A surface rich in glycine, alanine and cysteine gives an antibody few large side chains to grip, so a binder has to make use of exposed backbone and close shape matching. That is the problem at this site on an HMA domain-containing protein, which spans a helix and the neighbouring loops and strand. All structures and binding effects described here are predictions, not measurements.

Target: MAEQTRIIKIDGMTCGGCVASVHTATAGIDGLTTISIELADNQATVTFDDSLTSAEDIAAAIEDAGFDAIVVNS

Starting antibody Fv: VH: EVQLVESGPALVKPTQTLTLTCSFSGFSLSTDKVGISWIRQPPGKALEWLALIVSKKYQPYITYSSSLKTRLTISKDTSKSQVVLTMTNMDPVDTATYYCARVRPLPHPQGPYFDLWGRGTLVTVSS VL: QPVLTQPPSASGTPGQRVTISCSGSSSNIGKYGVSWYQQVPGTAPKLLIYGNSDRPSGVPDRFSGSKSATSASLAISGLQSEDEADYYCAADIEDSEDLLVFGGGTKLTVL

Backbone model:
């Protein structure tokens, strides 16, 4: 297994409830180790096991929560 | 049956640390994609949100009321279906009924809401 | 400083329609969903409305919610004596780390 760290830009994430919704939407993703979000940055930093998930899978879950999410090139 | 039950001391002395337990049943935090919050209400006053915990596989997401965060700690014990809140340095102004509530999200921009509340527990801080 | 302002009291007679307001701003009510909670004296709050206007199962359709760019309203039609309670609005806030904020509450008296 290999741990990866990637950045996902998230538009519309400007409130405490927004942050809570992203954490709730990603809570069940196997292989996601951490997700760090700062309101001022409009982005999440995700750490994950790339044998179990991907930054694209995590971004898709964030989009299902109603945000626009883009994986930033490494 | 789906429910939340608060437990803890009815009386606390000033400066002591309050420990409250929210026991939940009939649902799973991670499987049902819900969180647990604590909310308090001083006698005759408005509701005040205190803390949130969202269960995750490796590390929960935790956040606190910005005005009280230095005094609050929230944690979970999923083996017992319990969420625990501690609040340090209690003062008579902290006398309130303390509720735990289930937090359910909605797709942005609608945001979260509390769909299930415990009965509450009155905590009196003696002077 | 309270972010969401409600009138401290409201009243009506059985059968009437009563509206309870929740005044905020474009950065909370204008942008985010509003929820409403009913609290009968001596009991825990109960969810009444979420997502501005949706009712959970078991809440009668005589309760309805709506909002404008800076204000939300809870309407109660066919007022009944058991509607006597405190009512709270809640909404998220732009650029705040807090999960949400409650309004100050409105005590509804049924005359």
């Amino acid at each position: 297994m290999a741990e990866q760290t990637r950045i996902i830009k998230i538009d519309g994430m400007t409130c405490g409830g927004c942050v809570a919704s992203v954490h709730t939407a990603t809570a069940g993703i196997d292989g996601l180790t951490t997700i760090s979000i700062e309101l001022a940055d409009n982005q999440a930093t995700v750490t994950f096991d790339d044998s179990l998930t991907s930054a694209e899978d995590i971004a898709a879950a964030i989009e299902d929560a109603g945000f626009d999410a883009i994986v930033v090139n490494s | 049956e789906v429910q939340l039950v608060e437990s803890g001391p009815a009386l606390v002395k000033p400066t002591q640390t309050l420990t409250l337990t929210c026991s939940f049943s009939g649902f799973s935090l991670s499987t049902d994609k819900v969180g647990i919050s604590w909310i308090r209400q001083p006698p005759g006053k408005a509701l005040e949100w205190l803390a949130l915990i969202v269960s995750k596989k490796y590390q929960p997401y935790i956040t606190y009321s910005s005005s009280l965060k230095t005094r609050l700690t929230i944690s979970k014990d999923t083996s017992k279906s319990q969420v625990v809140l501690t609040m340090t340095n209690m003062d008579p102004v902290d006398t309130a009924t303390y509720y735990c509530a289930r937090v359910r999200p909605l797709p942005h921009p609608q945001g979260p809401y509390f769909d299930l509340w415990g009965r509450g527990t009155l905590v009196t801080v003696s002077s | 400083q309270p972010v969401l302002t409600q009138p401290p009291s409201a009243s009506g007679t059985p059968g009437q329609r009563v509206t309870i307001s929740c005044s905020g701003s474009s950065s909370n009510i204008g942008k985010y969903g509003v929820s409403w909670y009913q609290q009968v004296p001596g009991t825990a709050p109960k969810l009444l409305i979420y997502g501005n206007s949706d009712r959970p199962s078991g809440v009668p359709d005589r309760f309805s919610g709506s909002k404008s760019a800076t204000s939300a309203s809870l309407a109660i039609s066919g007022l009944q004596s058991e509607d006597e309670a405190d009512y709270y609005c809640a909404a998220d806030i732009e650029d705040s780390e807090d999960l949400l904020v409650f309004g100050g509450g409105t005590k509804l008296t049924v005359l």

Numbering is sequential along each chain. Antibody residues are marked heavy-chain or light-chain, and unmarked residues belong to the target. Each variant is built on the current lead, initially the starting design.

## Variant 1

Heavy-chain K57 forms a salt bridge with D30, and heavy-chain Y61 rests against V19, A20 and H23. What happens with heavy-chain K57→N and Y61→D?

The predicted effect is strongly negative, and no reliable binding arrangement emerges. Losing either the charge pair or the aromatic cover on the helix could be responsible.

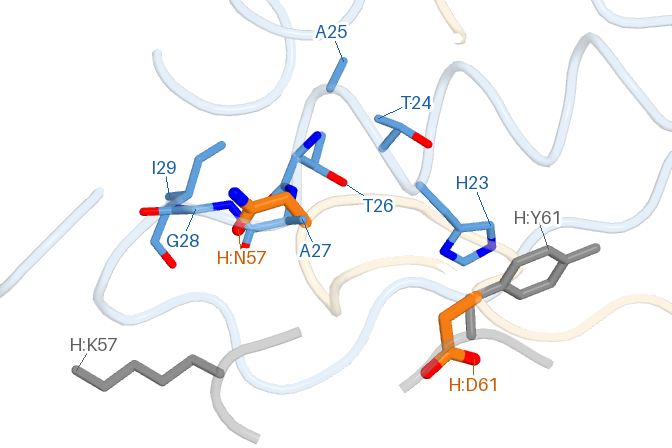
Heavy-chain K57→N and Y61→D overlaid on the earlier pose, with old side chains gray, new ones orange and target residues H23 to I29 blue. Only one of the repeated predictions is pictured each time, with dashes for its possible hydrogen bonds; the discussion ignores those that don't recur across predictions.

## Variant 2

In CDR-H2, heavy-chain K56 hydrogen-bonds to H23 and lies against H23 and A27. How does heavy-chain K56→T fare?

This variant is far more likely to bind, by the model, and becomes the current lead. Threonine keeps the A27 contact, heavy-chain K57 gains a backbone hydrogen bond with A27, and heavy-chain Y58 now bonds to both the side chain and backbone of H23. The shorter residue probably lets its neighbours settle against the helix.

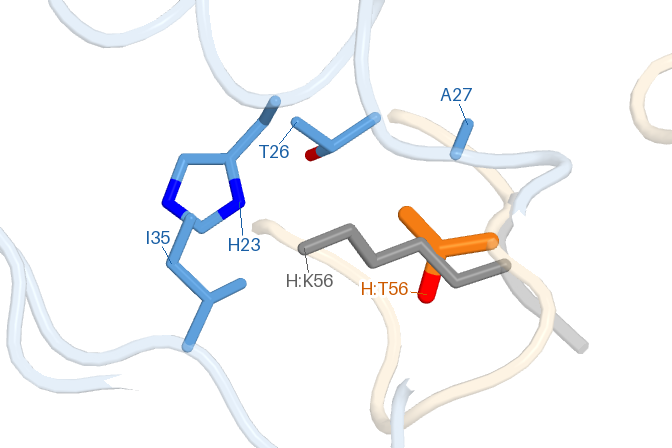
Heavy-chain K56→T beside H23, T26, A27 and I35.

## Variant 3

Heavy-chain Y61 covers V19, A20 and H23, while heavy-chain P107 grazes A65. What follows from heavy-chain Y61→H and P107→Y?

Binding is much less likely, by the model, which cannot place the antibody with confidence. Histidine may cover the helix poorly, or CDR-H3 may need the proline's rigidity.

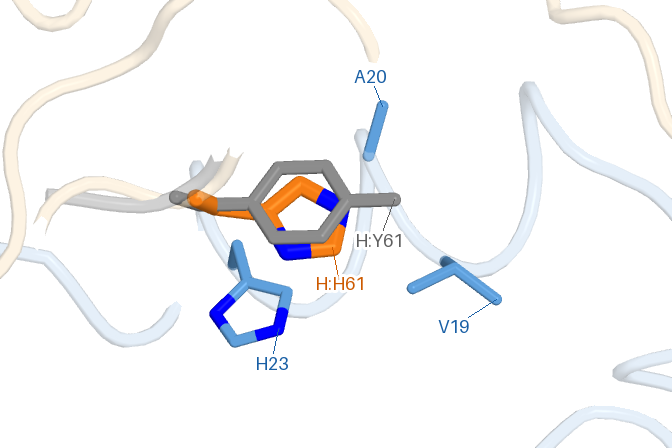
Heavy-chain Y61→H on the earlier pose, near V19, A20 and H23.

## Variant 4

In CDR-L1, light-chain Y32 hydrogen-bonds to T14 and contacts C15. What does light-chain Y32→E do?

The predicted effect is negative. Glutamate contacts C18 instead, and the backbone of heavy-chain L106 gains a hydrogen bond to S21. These gains apparently fall short of replacing the tyrosine's contacts.

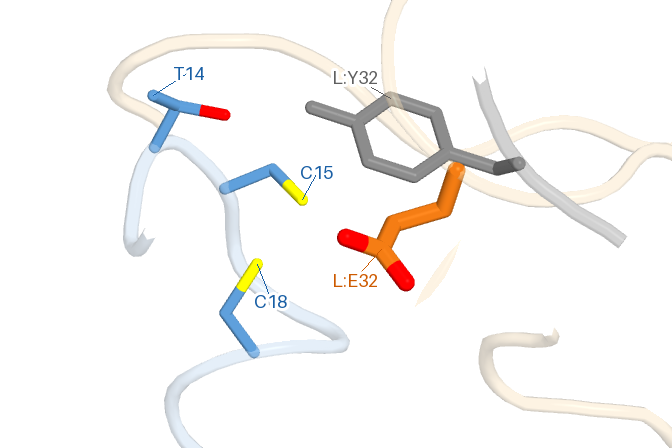
Light-chain Y32→E beside T14, C15 and C18.

## Variant 5

Light-chain Y32 engages T14 and C15, while light-chain D98 skims G16 and G17. What comes of light-chain Y32→F with D98→I?

By the model, the pair is far less likely to bind and has no dependable pose. Phenylalanine lacks the hydroxyl for bonding to T14, though the lost aspartate may also matter.

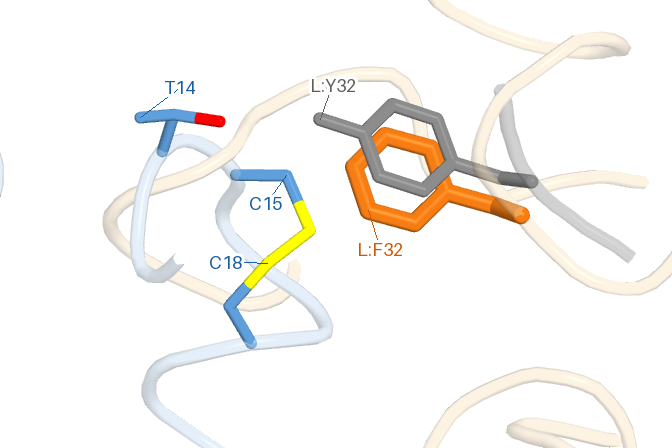
Light-chain Y32→F on the earlier pose, near T14, C15 and C18.

## Variant 6

Heavy-chain Y61 lies on V19, A20 and H23, and light-chain D92 contacts C15 and hydrogen-bonds to the G17 backbone. How do heavy-chain Y61→I and light-chain D92→Y perform?

Their predicted effect is sharply negative, leaving the complex's geometry uncertain. Aspartate suits the exposed backbone amides at a helix's start, where tyrosine may be too bulky, but the heavy-chain change could equally be to blame.

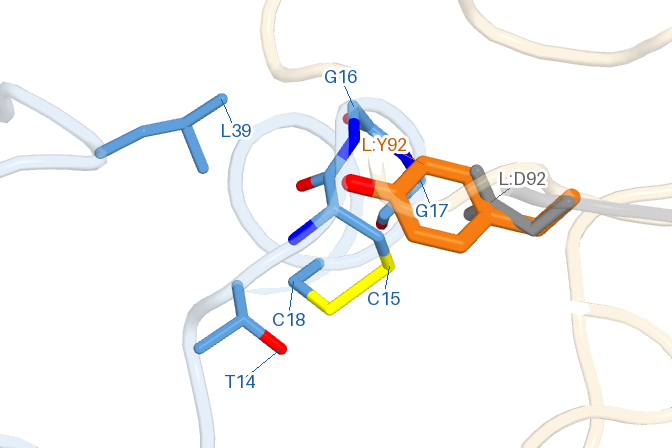
Light-chain D92→Y on the earlier pose, near T14 to C18 and L39.

## Variant 7

Light-chain D95 pairs backbone to backbone with T14, and light-chain L99 brushes G16, G17 and A20. What about light-chain D95→L and L99→E?

The variant is much less likely to bind, by the model, and finds no convincing placement. One possible cause is the charge introduced beside a nonpolar stretch of helix.

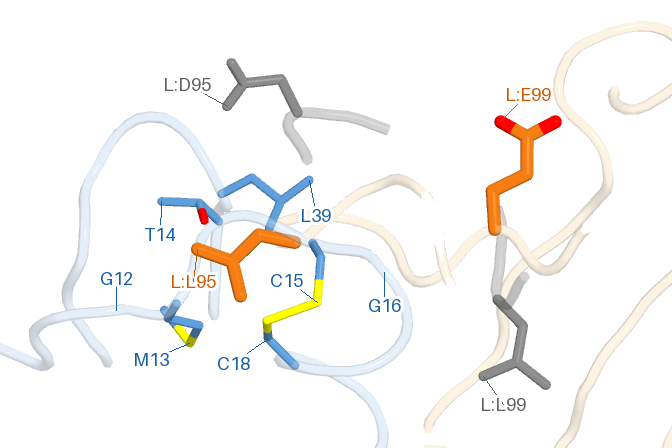
Light-chain D95→L and L99→E on the earlier pose, near T14, C15, G16 and L39.

## Variant 8

Light-chain E94 makes only glancing contact with T14 and C15. What is the effect of light-chain E94→G?

The predicted effect is negative. The same faint contacts remain, so they do not explain it. Glycine may make CDR-L3 too flexible.

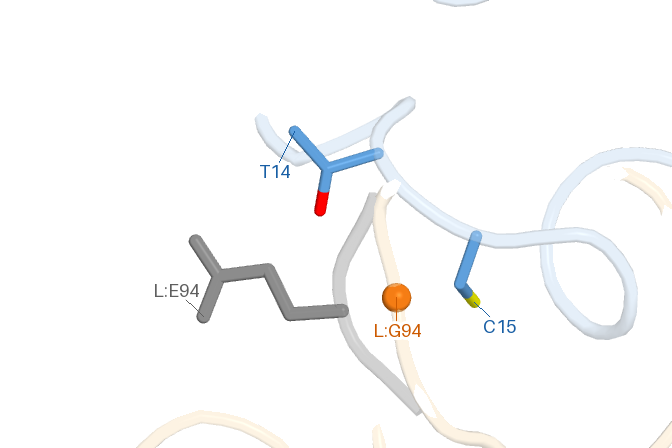
Light-chain E94→G beside T14 and C15.

## Variant 9

Light-chain L99 just reaches G16, G17 and A20. How does light-chain L99→Y turn out?

By the model, binding becomes far less likely. Tyrosine presses against G17 and A20, but heavy-chain P112 loses its contact with G17, and heavy-chain H108 its contact with F67. The larger ring seems to displace CDR-H3.

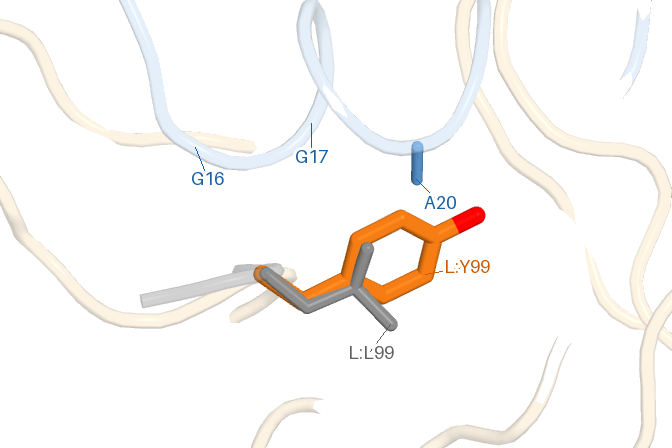
Light-chain L99→Y beside G16, G17 and A20.

## Variant 10

Heavy-chain Y58 hydrogen-bonds to H23 and T26 and nestles among A27, L32, T33 and I35. What does heavy-chain Y58→E bring?

It makes the design less likely to bind, by the model. Glutamate retains only the T33 contact, and heavy-chain K57 loses its backbone bond with A27. This largely nonpolar patch probably suits a ring better than a charge.

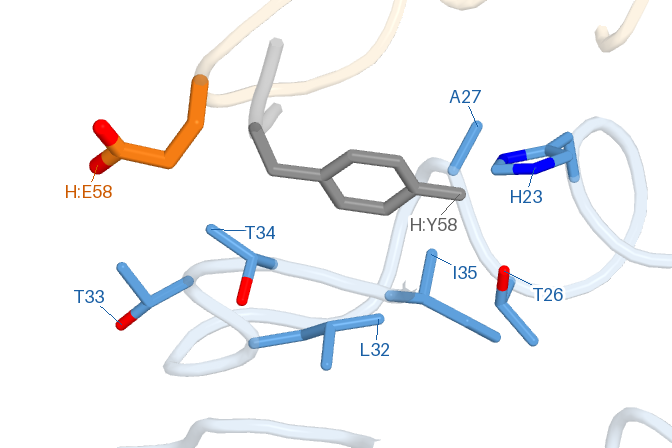
Heavy-chain Y58→E beside H23, T26, A27 and L32 to I35.

## Variant 11

The ring of heavy-chain Y61 sits over V19, A20 and H23. What happens with heavy-chain Y61→R alone?

The predicted effect is strongly negative, with no trustworthy pose. This single change shows that the position matters in its own right. A flexible, charged side chain is presumably a poor substitute for a flat ring here.

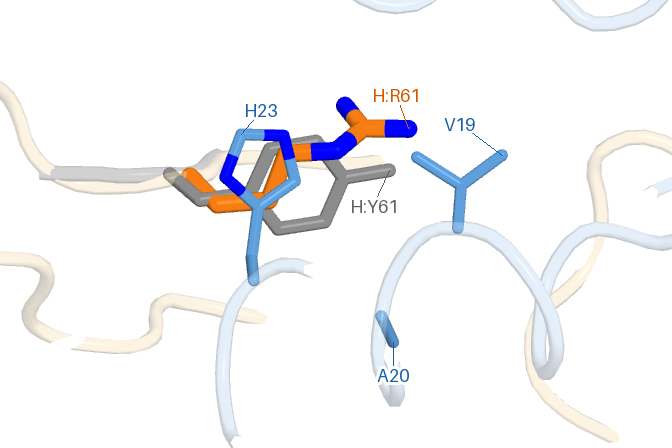
Heavy-chain Y61→R on the earlier pose, near V19, A20 and H23.

## Variant 12

Heavy-chain Y61 meets V19, A20 and H23, and light-chain Y32 meets T14 and C15. How do heavy-chain Y61→L and light-chain Y32→F compare with these tyrosines?

Together they are far less likely to bind, by the model, and the docking is unresolved. Both replacements are hydrophobic, which suggests that at least one position also needs tyrosine's shape or hydroxyl.

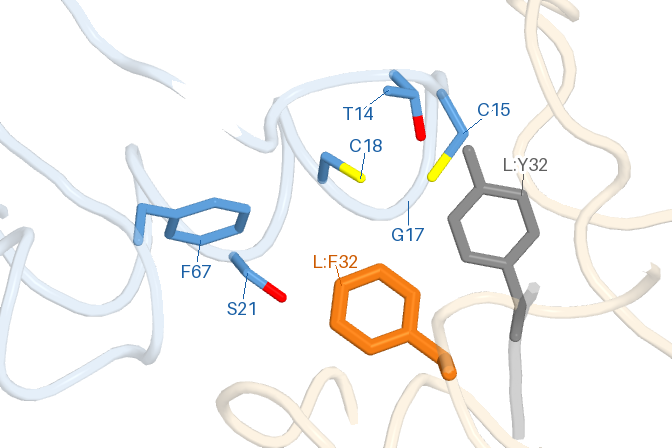
Light-chain Y32→F with T14, C15, C18 and F67.

## Variant 13

Heavy-chain K33 lightly touches T24, and light-chain D95 shares a backbone hydrogen bond with T14. What results from heavy-chain K33→H and light-chain D95→Y?

The predicted effect is positive, and both changes enter the current lead. Histidine still only grazes T24, while tyrosine keeps the backbone bond and adds packing against T14 and A40. That packing is a plausible cause, although neither change is tested alone.

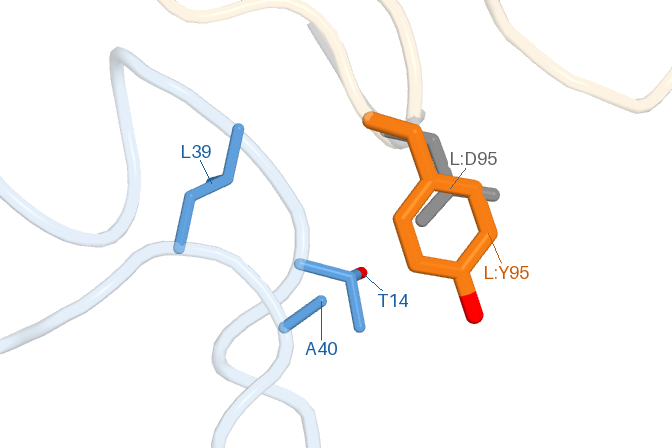
Light-chain D95→Y beside T14, L39 and A40.

## Variant 14

Heavy-chain P112 rests on G17, and light-chain S96 makes a backbone hydrogen bond with G16. Where do heavy-chain P112→K and light-chain S96→T take the design?

It becomes much less likely to bind, by the model. Lysine keeps the G17 contact and hydrogen-bonds to S21 and the G17 backbone, threonine keeps the G16 bond, and light-chain E94 settles against T14. However, light-chain D92 loses its bond to G17. That loss, or the cost of confining a lysine, may outweigh the gains.

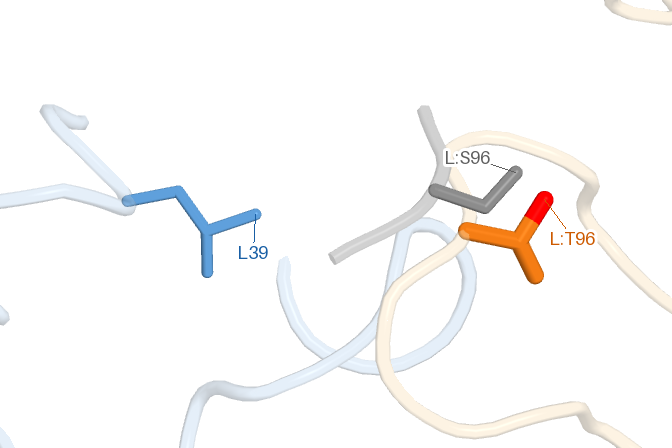
Light-chain S96→T with L39.

## Variant 15

Heavy-chain H108 bonds backbone to backbone with A65 and contacts G66 and F67, while heavy-chain P112 sits on G17. What do heavy-chain H108→G and P112→S do?

The variant is more likely to bind, by the model, and becomes the current lead. Glycine preserves the A65 bond, and serine hydrogen-bonds to the G17 backbone. Heavy-chain P109 now meets G12 and F67, and heavy-chain P105 reaches S21. Together, the small residues may let CDR-H3 fit more closely.

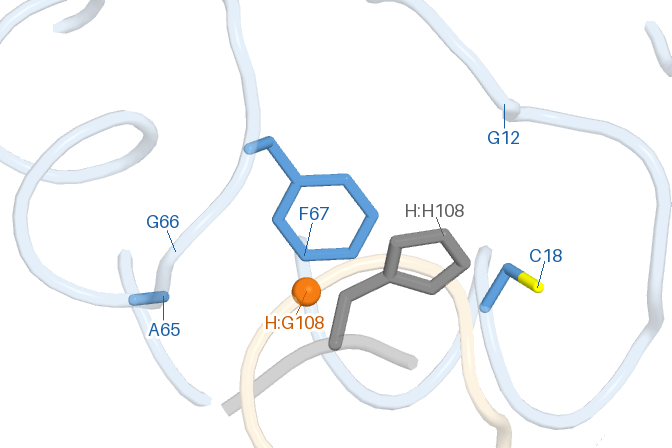
Heavy-chain H108→G beside G12, A65, G66 and F67.

## Variant 16

Heavy-chain Y61 covers V19, A20 and H23, and heavy-chain P105 lies against S21 and T24. How do heavy-chain Y61→T and P105→L fare?

The predicted effect is strongly negative, and the antibody has no well-defined placement. Threonine is probably too small to replace the ring, and losing the proline may also reshape CDR-H3.

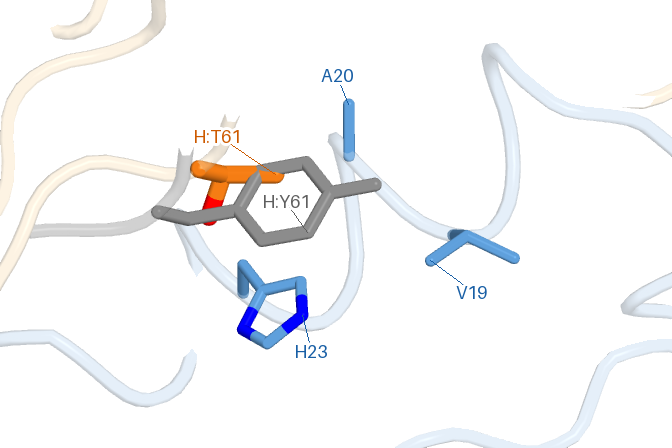
Heavy-chain Y61→T on the earlier pose, near V19, A20 and H23.

## What the target wants

The best design is variant 15, which is far more likely to bind than the start, by the model. It carries heavy-chain K33→H, K56→T, H108→G and P112→S, plus light-chain D95→Y.

Final sequence: VH: EVQLVESGPALVKPTQTLTLTCSFSGFSLSTDHVGISWIRQPPGKALEWLALIVSTKYQPYITYSSSLKTRLTISKDTSKSQVVLTMTNMDPVDTATYYCARVRPLPGPQGSYFDLWGRGTLVTVSS VL: QPVLTQPPSASGTPGQRVTISCSGSSSNIGKYGVSWYQQVPGTAPKLLIYGNSDRPSGVPDRFSGSKSATSASLAISGLQSEDEADYYCAADIEYSEDLLVFGGGTKLTVL

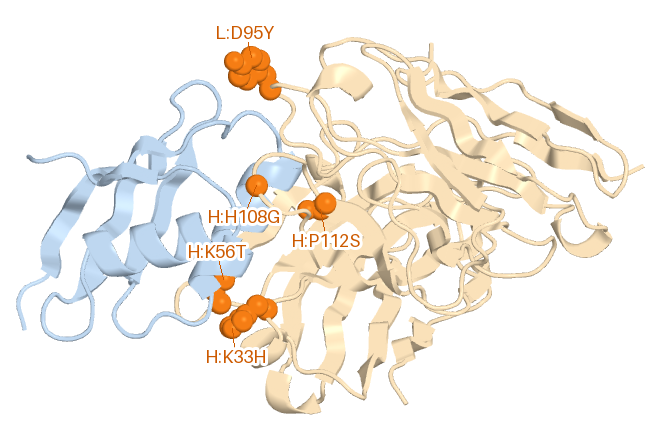
The final complex, with the target pale blue, the binder pale orange and side chains that differ from the start as orange spheres.

Along the helix, the predictions favor two tyrosines: heavy-chain Y61 over V19, A20 and H23, and heavy-chain Y58 between helix and strand. They also favor a short threonine at heavy-chain 56, beside the salt bridge from heavy-chain K57 to D30.

Around T14 to C18, the favored design combines packing by light-chain Y32 and Y95 with hydrogen bonds to the target's backbone, including those from light-chain D92 and S96. In CDR-H3, it pairs small residues at heavy-chain 108 and 112, while heavy-chain P105 and P109 supply the packing. Support for these small residues, light-chain Y95 and heavy-chain H33 comes only from paired changes.

The predictions argue against replacing heavy-chain Y61, putting glutamate at heavy-chain 58 or light-chain 32, and introducing glycine at light-chain 94. They also disfavor added bulk that wins a local contact at its neighbours' expense, as tyrosine does at light-chain 99.